The target was a bacterial DUF1801 domain-containing protein.

Target sequence: MANPKFETPEEYIKSFAKPVQDVLKKVRGAVKKAVPDAEEVISYNVPAFKTTGWILYYSAYTNHFSISCPPPFTIFDVFKEELSAYKTSKSAIQFPLDEPVPVKLITDIAKFRAKENLETEPKNKKIKKRAA

Starting minibinder sequence: MRSAEEEFEAFLAAFEDAADALMDALARSPDSPEGEELYERVLGSVFVGRHELYLAWLARQEREQ

Backbone model:
Amino acid sequence: MANPKFETPEEYIKSFAKPVQDVLKKVRGAVKKAVPDAEEVISYNVPAFKTTGWILYYSAYTNHFSISCPPPFTIFDVFKEELSAYKTSKSAIQFPLDEPVPVKLITDIAKFRAKENLETEPKNKKIKKRAA
Amino acid sequence: MRSAEEEFEAFLAAFEDAADALMDALARSPDSPEGEELYERVLGSVFVGRHELYLAWLARQEREQ
Repeated sequence: MANPKFETPEEYIKSFAKPVQDVLKKVRGAVKKAVPDAEEVISYNVPAFKTTGWILYYSAYTNHFSISCPPPFTIFDVFKEELSAYKTSKSAIQFPLDEPVPVKLITDIAKFRAKENLETEPKNKKIKKRAA
Repeated sequence: MRSAEEEFEAFLAAFEDAADALMDALARSPDSPEGEELYERVLGSVFVGRHELYLAWLARQEREQ
């Protein structure tokens, strides 16, 4: 259980074959450029970015990599047209590994999530304080 | 005599510990389409479940004010 528990995103990335490592580094690069202040950590044993709230998670599989977005899942409506080319679930988007990494789309999603977190955080704090 | 917020945070911490353990176990899934699908589906369920628990707790707090 603890092994292969990943302690860092770098450990996670290195666990894959080199071509997949290159794909994941492009995903990392896109998010870091989009949200320079984001902290990158391991959560649920995969890499994730956060600021005041979670931005997104990324993970790799045999034939695709995925971007997983924690609640409130609004990106699936906001980016509906751009995401129509990909397989999606309630919380995740699958990107084929044999296609170019859609760096701009990933960048735009990360920027939207960061903005959404800032706009939601003040409202949630007010509600939470009043409820207490 | 914890506040409702402190009780929810303790529950959420326990939920996160269990989710981490589950995701660690699933990360050792066989190299198969079914194993990968299970992992992704369960990760998605963790996100949805965490959000629904938060919303239910918040709604309960508002009714009990």

All structures and binding outcomes here were computed, and only experiments could confirm them.

The first design set G44Q/F47D/R50I against the starting binder, our initial incumbent, and the predicted advantage went to the incumbent. On the binder's second helix, Phe47 had nestled among target Tyr44, Tyr57, Pro70, Phe73 and Ser91, Arg50 had hydrogen-bonded to Tyr44, and Gly44 had grazed Ser91. The variant could not be placed reliably. A carboxylate in that largely nonpolar pocket was a plausible cost, though the swaps were not separated.

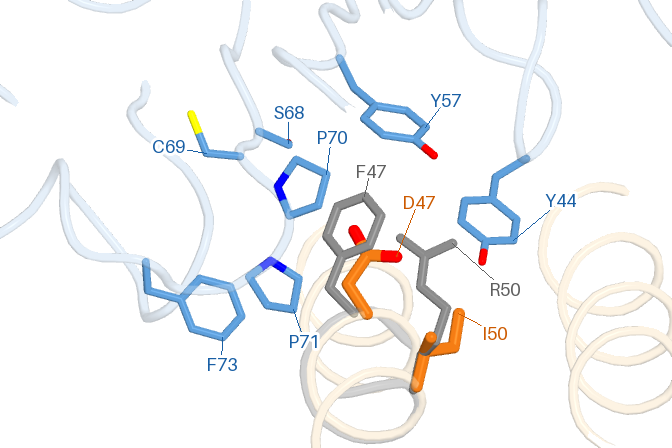
F47D and R50I overlaid on the earlier pose, with old side chains gray, new ones orange, and target residues including Tyr44, Tyr57 and Phe73 blue. These views use one predicted model apiece and draw its polar contacts as dashes; some don't hold up in repeat predictions, and the text doesn't count them.

Next came E16D versus the incumbent: the variant was predicted to bind tighter. Glu16, on the binder's first helix, had leaned against target Tyr44 and hydrogen-bonded to it. The shorter aspartate only brushed that ring, while binder His51 gained contact with target Pro72. These contacts did not clearly explain the gain. E16D was carried forward.

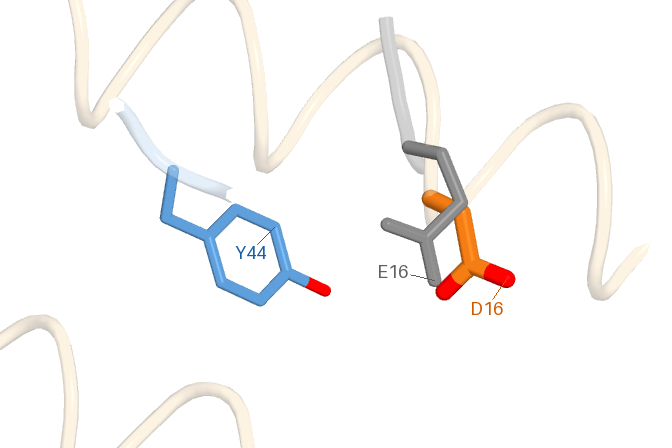
E16D beside target Tyr44.

After R28H/E36Y/F47T, the modelled binder held the target far more loosely than the incumbent did. Binder Arg28 had lacked a steady partner, but Glu36, on the second helix, had rested against target Tyr61 and hydrogen-bonded to both the backbone and side chain of Thr62. No dependable pose emerged. Losing that carboxylate while leaving a small threonine in the Phe47 pocket probably disturbed two anchors at once.

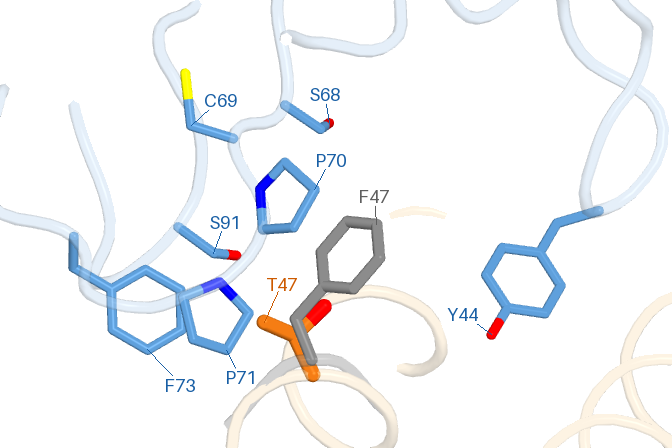
F47T overlaid on the earlier pose, near target Tyr44, Pro70 and Phe73.

D16Y/E40W/V46F against the incumbent gave a large predicted advantage to the incumbent. Binder Asp16 and Val46 had both bordered target Tyr44, while Glu40, on the second helix, had hydrogen-bonded to target His64, Ser66 and Gln94. Tryptophan cannot accept hydrogen bonds as a carboxylate does, which made it a suspect. With the variant's placement uncertain, crowding by any of the new rings also remained possible.

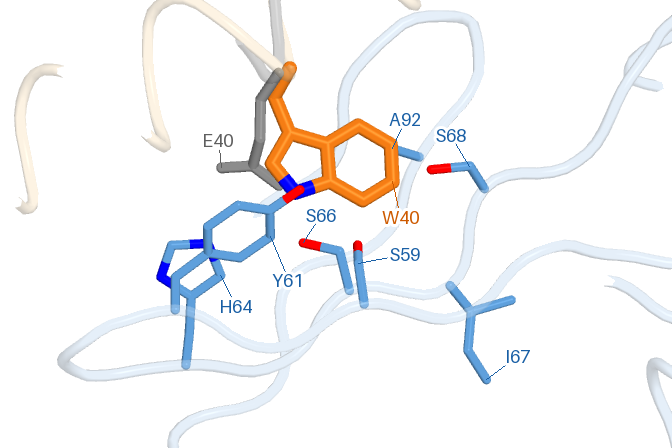
E40W overlaid on the earlier pose, near target Tyr61, His64 and Ser66.

With E36N/E40F/F47Y, the variant was predicted to bind much more weakly than the incumbent. It had no trustworthy pose, so only the old contacts offered clues. Asparagine shortened and neutralized the side chain facing target Thr62, phenylalanine offered no hydrogen bonds to His64, Ser66 or Gln94, and tyrosine added a hydroxyl that the pocket around Tyr57 might not have accommodated.

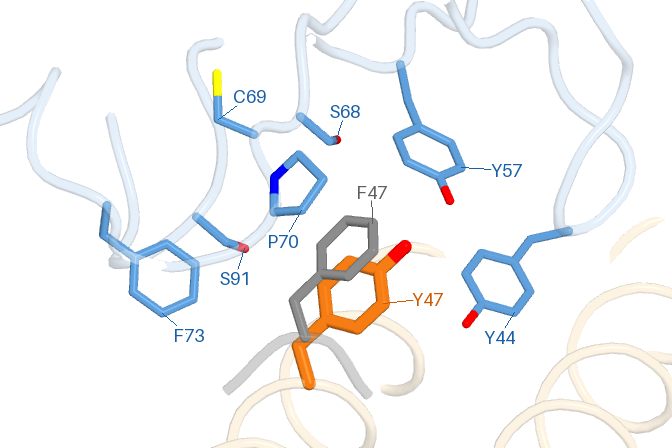
F47Y overlaid on the earlier pose, among target Tyr44, Tyr57, Pro70 and Phe73.

After Y39R/V48L, the binder was expected to hold on about as tightly as the incumbent. On the second helix, Tyr39 had hydrogen-bonded to the backbone of target Tyr44 and touched target Val46 and Tyr61, whereas arginine merely skimmed Asn3. Leu48 kept valine's contacts with target Phe73 and Lys90, and binder Phe47 picked up target Cys69 and Pro71. Tyr39 thus looked replaceable, but neither swap was kept.

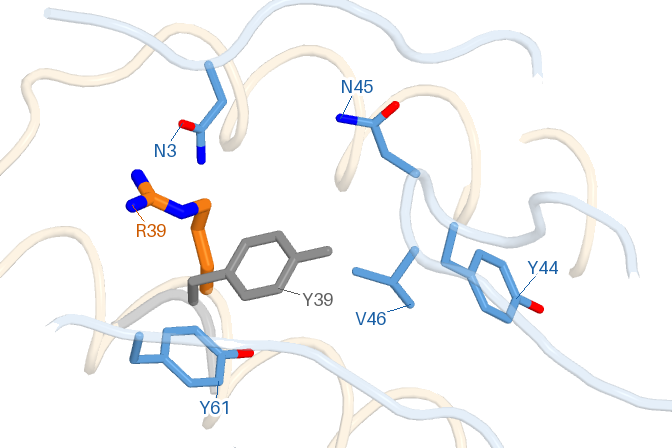
Y39R with target Asn3, Tyr44, Val46 and Tyr61.

E36D against the incumbent was a predicted tie. Aspartate preserved the contact with target Tyr61 and the hydrogen bonds to Thr62, suggesting that a shorter acid could do the same job. Binder Leu26 and Arg28 gained hydrogen bonds near the target's N-terminus, and Glu40 lost its packing against target His64, with no net benefit. The incumbent stayed.

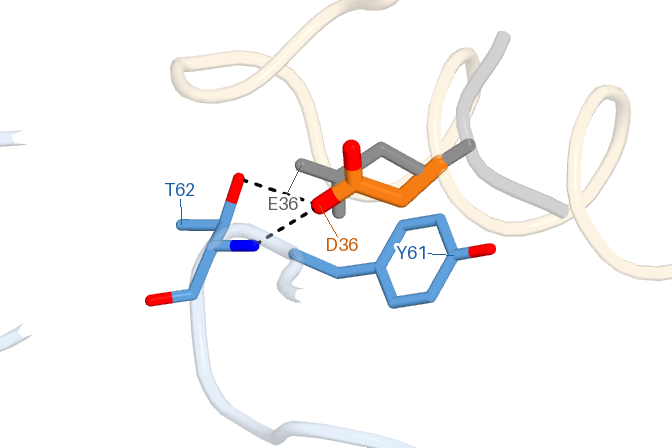
E36D beside target Tyr61 and Thr62.

Then came E36Q/E40L/F47R versus the incumbent: computed binding was far weaker. The swaps removed the binder's acids facing target Thr62 and Ser66 and put a positive charge where phenylalanine had sat among target rings. The complex could not be modelled with confidence, but a poor match to both the polar patch and the pocket was a reasonable inference.

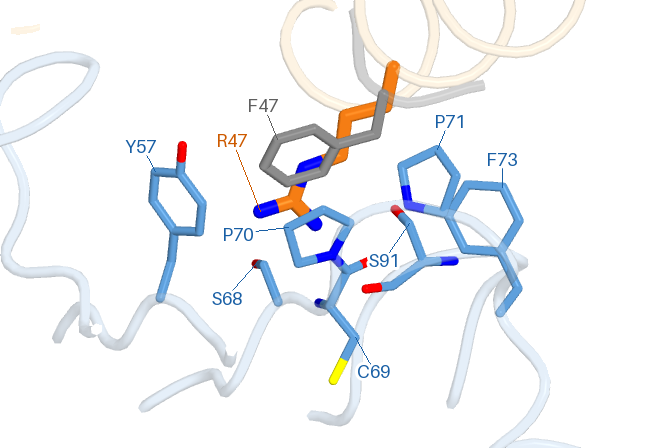
F47R overlaid on the earlier pose, near target Tyr57, Pro70 and Phe73.

After E36W/E40Y, the binder's predicted hold was far looser than the incumbent's. Here binder Phe47 was untouched, yet no reliable pose resulted. Replacing the glutamate pair with aromatics was therefore damaging in itself, probably because bulky rings could not reproduce the hydrogen bonds to target Thr62, His64, Ser66 and Gln94.

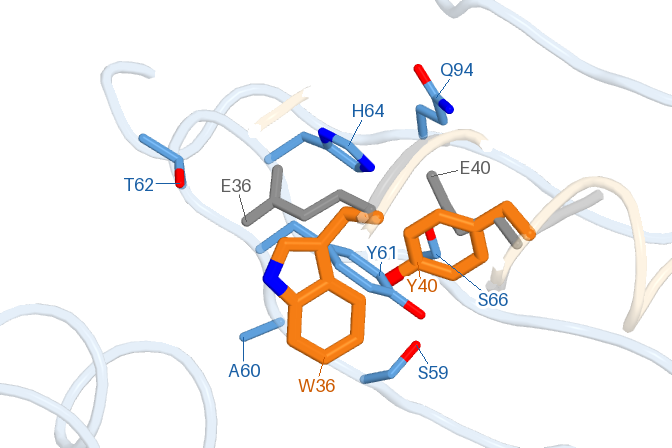
E36W and E40Y overlaid on the earlier pose, near target Tyr61, Thr62, His64 and Gln94.

For V46F/F47L against the incumbent, the computed advantage lay with the incumbent. Binder Phe46 touched target Tyr44, just as valine had. Leu47 stayed in the pocket but no longer reached target Phe73 or Ser91, and binder His51 lost target Pro72 and Phe73. Thinner packing along that loop may have mattered, though either swap could have caused it.

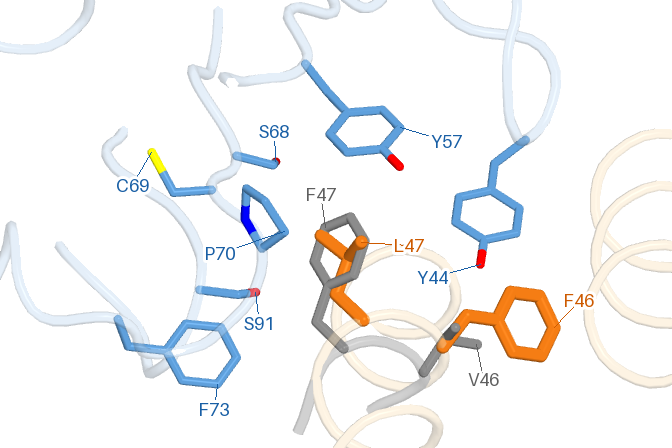
V46F and F47L with target Tyr44, Tyr57, Phe73 and Ser91.

The A27L/E36R/E40D variant was predicted to bind more weakly than the incumbent. Ala27, on the binder's first helix, had only grazed target Asn45, and the new contacts were too uncertain to read. Arginine reversed the charge facing target Thr62, while Asp40 kept its charge but may have been too short to reach all of glutamate's partners.

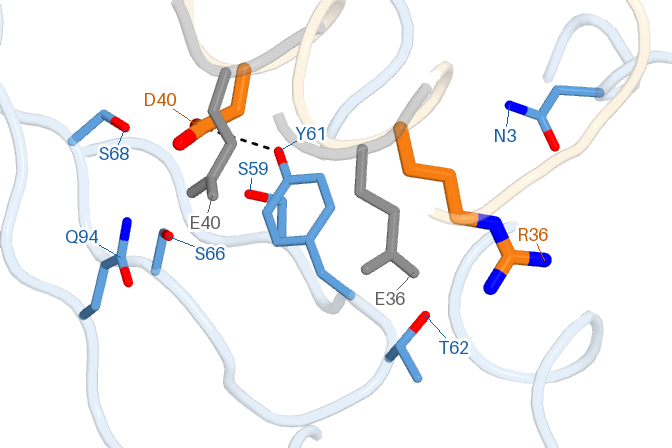
E36R and E40D with target Tyr61, Thr62, Ser66 and Gln94.

After R28Y, the modelled binder held on more loosely than the incumbent. Arg28, on the first helix, had made no lasting target contact, whereas tyrosine lay against target Ala2. The contacts did not explain the loss, and they showed that an added contact need not improve a design.

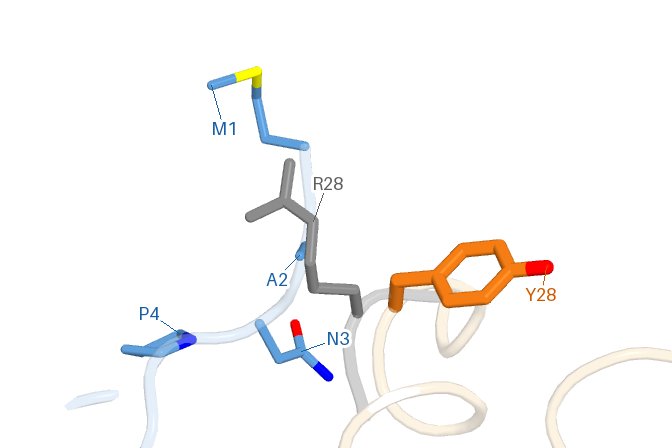
R28Y near target Met1, Ala2, Asn3 and Pro4.

D24V/A27R against the incumbent gave a large predicted advantage to the variant. On the first helix, Val24 gave up aspartate's salt bridge to target Lys5 but still touched that lysine and added Asn45. Arg27 reached target Phe6, where alanine had only brushed Asn45. Elsewhere, binder Glu52 formed a salt bridge with target Lys90, and Tyr39 lost target Val46. Valine can pack against lysine's hydrocarbon stem, and arginine against an aromatic ring, so better packing was a likely cause. Both swaps were carried forward, sharing the credit.

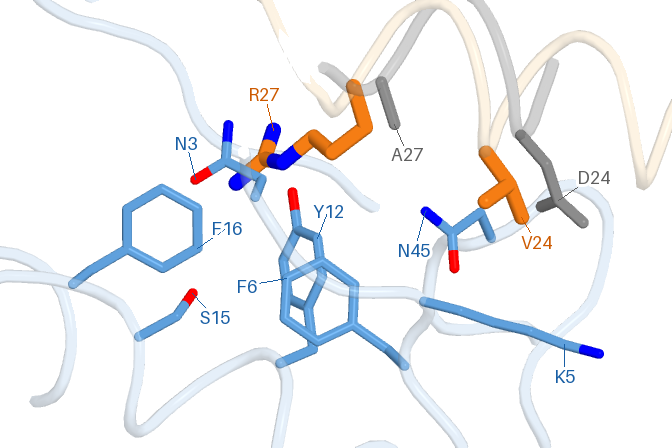
D24V and A27R with target Lys5, Phe6 and Asn45.

Next, A13E/Y39L/F47L versus the new incumbent: the variant was predicted to bind tighter. On the first helix, Glu13 just reached target Lys128, where alanine had had no partner, perhaps adding some charge attraction. Leu39 retained only slight contact with target Tyr61, and Leu47 kept Tyr44, Tyr57 and Ser91 while losing Ser68, Pro70 and Phe73. Binder Glu9, Glu40 and Val48 gained packing against target Ile127, Gln94 and Phe73, respectively. F47L had earlier been part of a losing design, so its own contribution remained unclear. All three swaps were kept.

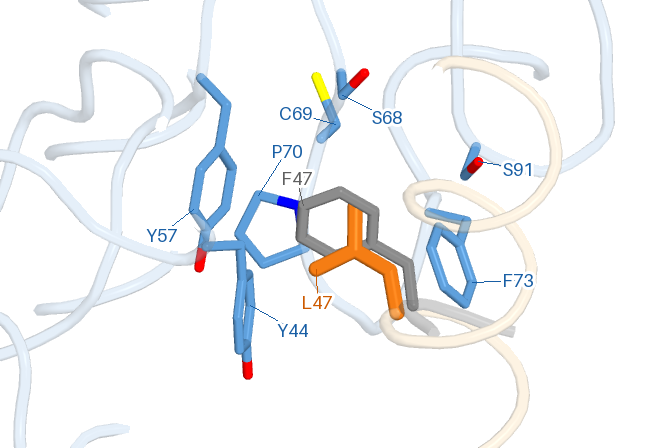
F47L among target Tyr44, Tyr57, Pro70, Phe73 and Ser91.

After D20Y/M23L, the binder was expected to hold on far more loosely than the incumbent. Asp20, on the first helix, had hydrogen-bonded to the backbone of target Tyr44 and paired with Arg130. Tyrosine instead lay against target Lys5, Tyr44 and Asn45. Leu23 still touched Tyr44, as methionine had, and binder Glu52 lost its salt bridge. The bulky ring or the branched leucine may have fitted poorly around Tyr44.

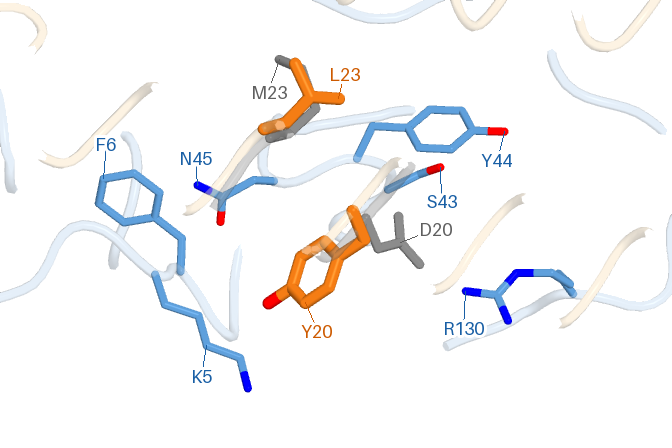
D20Y and M23L with target Lys5, Tyr44, Asn45 and Arg130.

D20T against the incumbent came out as a computed tie and was not kept. Threonine only skimmed target Tyr44 and Asn45, giving up aspartate's hydrogen bond and salt bridge. Binder Leu47 also lost target Tyr44, and Glu52 lost Lys90. Those polar links thus seemed dispensable, which pointed to tyrosine's bulk or M23L as the previous design's trouble.

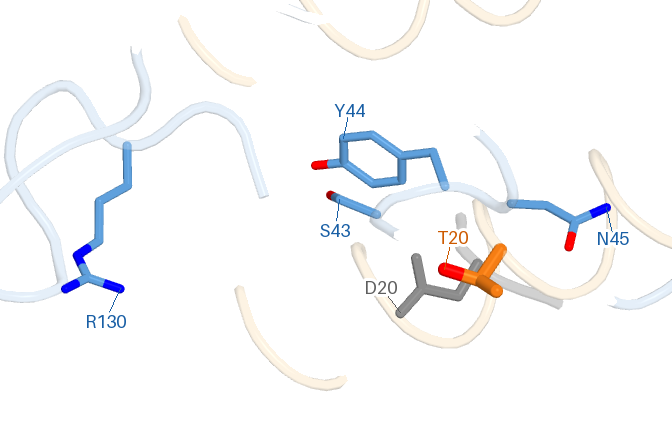
D20T with target Ser43, Tyr44, Asn45 and Arg130.

When E36D was tried on this newer incumbent, the two were predicted to bind about equally. Aspartate again kept the hydrogen bonds to target Thr62 and the contact with Tyr61, although binder Glu9 and Glu52 let go of target Ile127 and Lys90. The carboxylate seemed to matter more than its reach, and Glu36 stayed.

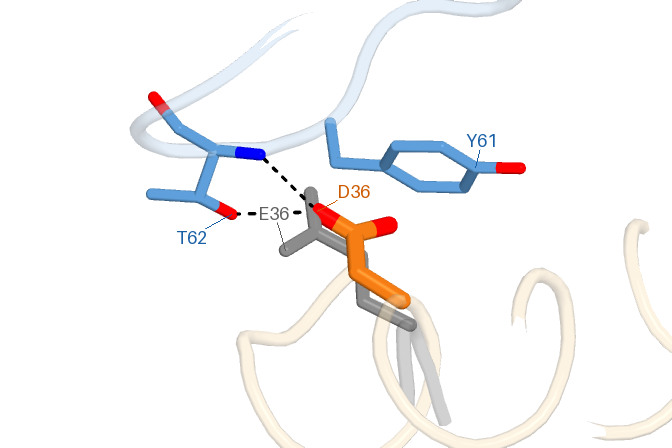
E36D next to target Tyr61 and Thr62.

After S3T/G44T, the modelled binder held on about as tightly as the incumbent. Binder position 3, in a loop, had no steady target contact with either side chain. Thr44, on the second helix, hydrogen-bonded to target Ser91, which glycine had only grazed, while the Glu52 salt bridge disappeared. The new bond may simply have replaced bonds to water. Neither swap was kept.

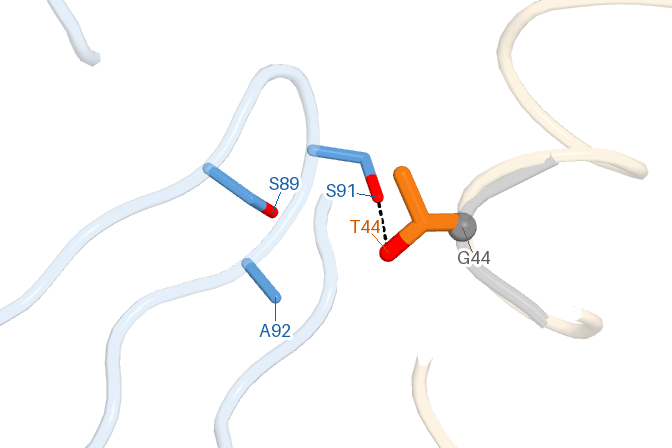
G44T with target Ser89, Ser91 and Ala92.

The best design overall carried A13E/E16D/D24V/A27R/Y39L/F47L. It had a confidently modelled interface and was predicted to bind far better than the starting binder.

Final sequence: MRSAEEEFEAFLEAFDDAADALMVALRRSPDSPEGEELLERVLGSVLVGRHELYLAWLARQEREQ

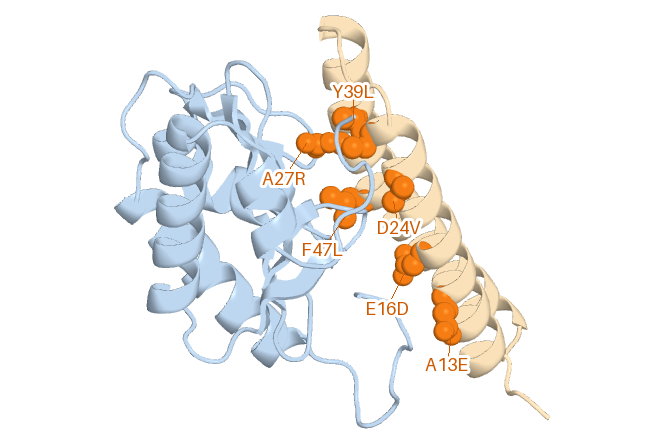
The whole final complex, with the target pale blue, the binder pale orange, and side chains that differ from the start as orange spheres.

The predictions favored a binder that surrounded target Tyr44 from both helices, here with Asp16, Ala19, Asp20, Met23, Leu43, Val46 and Leu47. On the first helix, the largest gain came from valine at 24 together with arginine at 27, which in the final model covered target Pro4, Lys5, Phe6 and Asn45.

On the second helix, they favored an acid of either length at 36, facing target Thr62, and glutamate at 40, facing His64, Ser66 and Gln94, although position 40 was never changed alone. Position 47 suited a nonpolar side chain, phenylalanine or leucine depending on the accompanying swaps, with binder Val48 and His51 covering target Phe73. Position 39 did not need an aromatic ring.

The changes to avoid were aromatics replacing the acid pair, tyrosine at 28, and D20Y combined with M23L. Charged or hydroxyl-bearing residues at 47 and phenylalanine at 46 also appeared only in designs predicted to bind worse, though always alongside other swaps.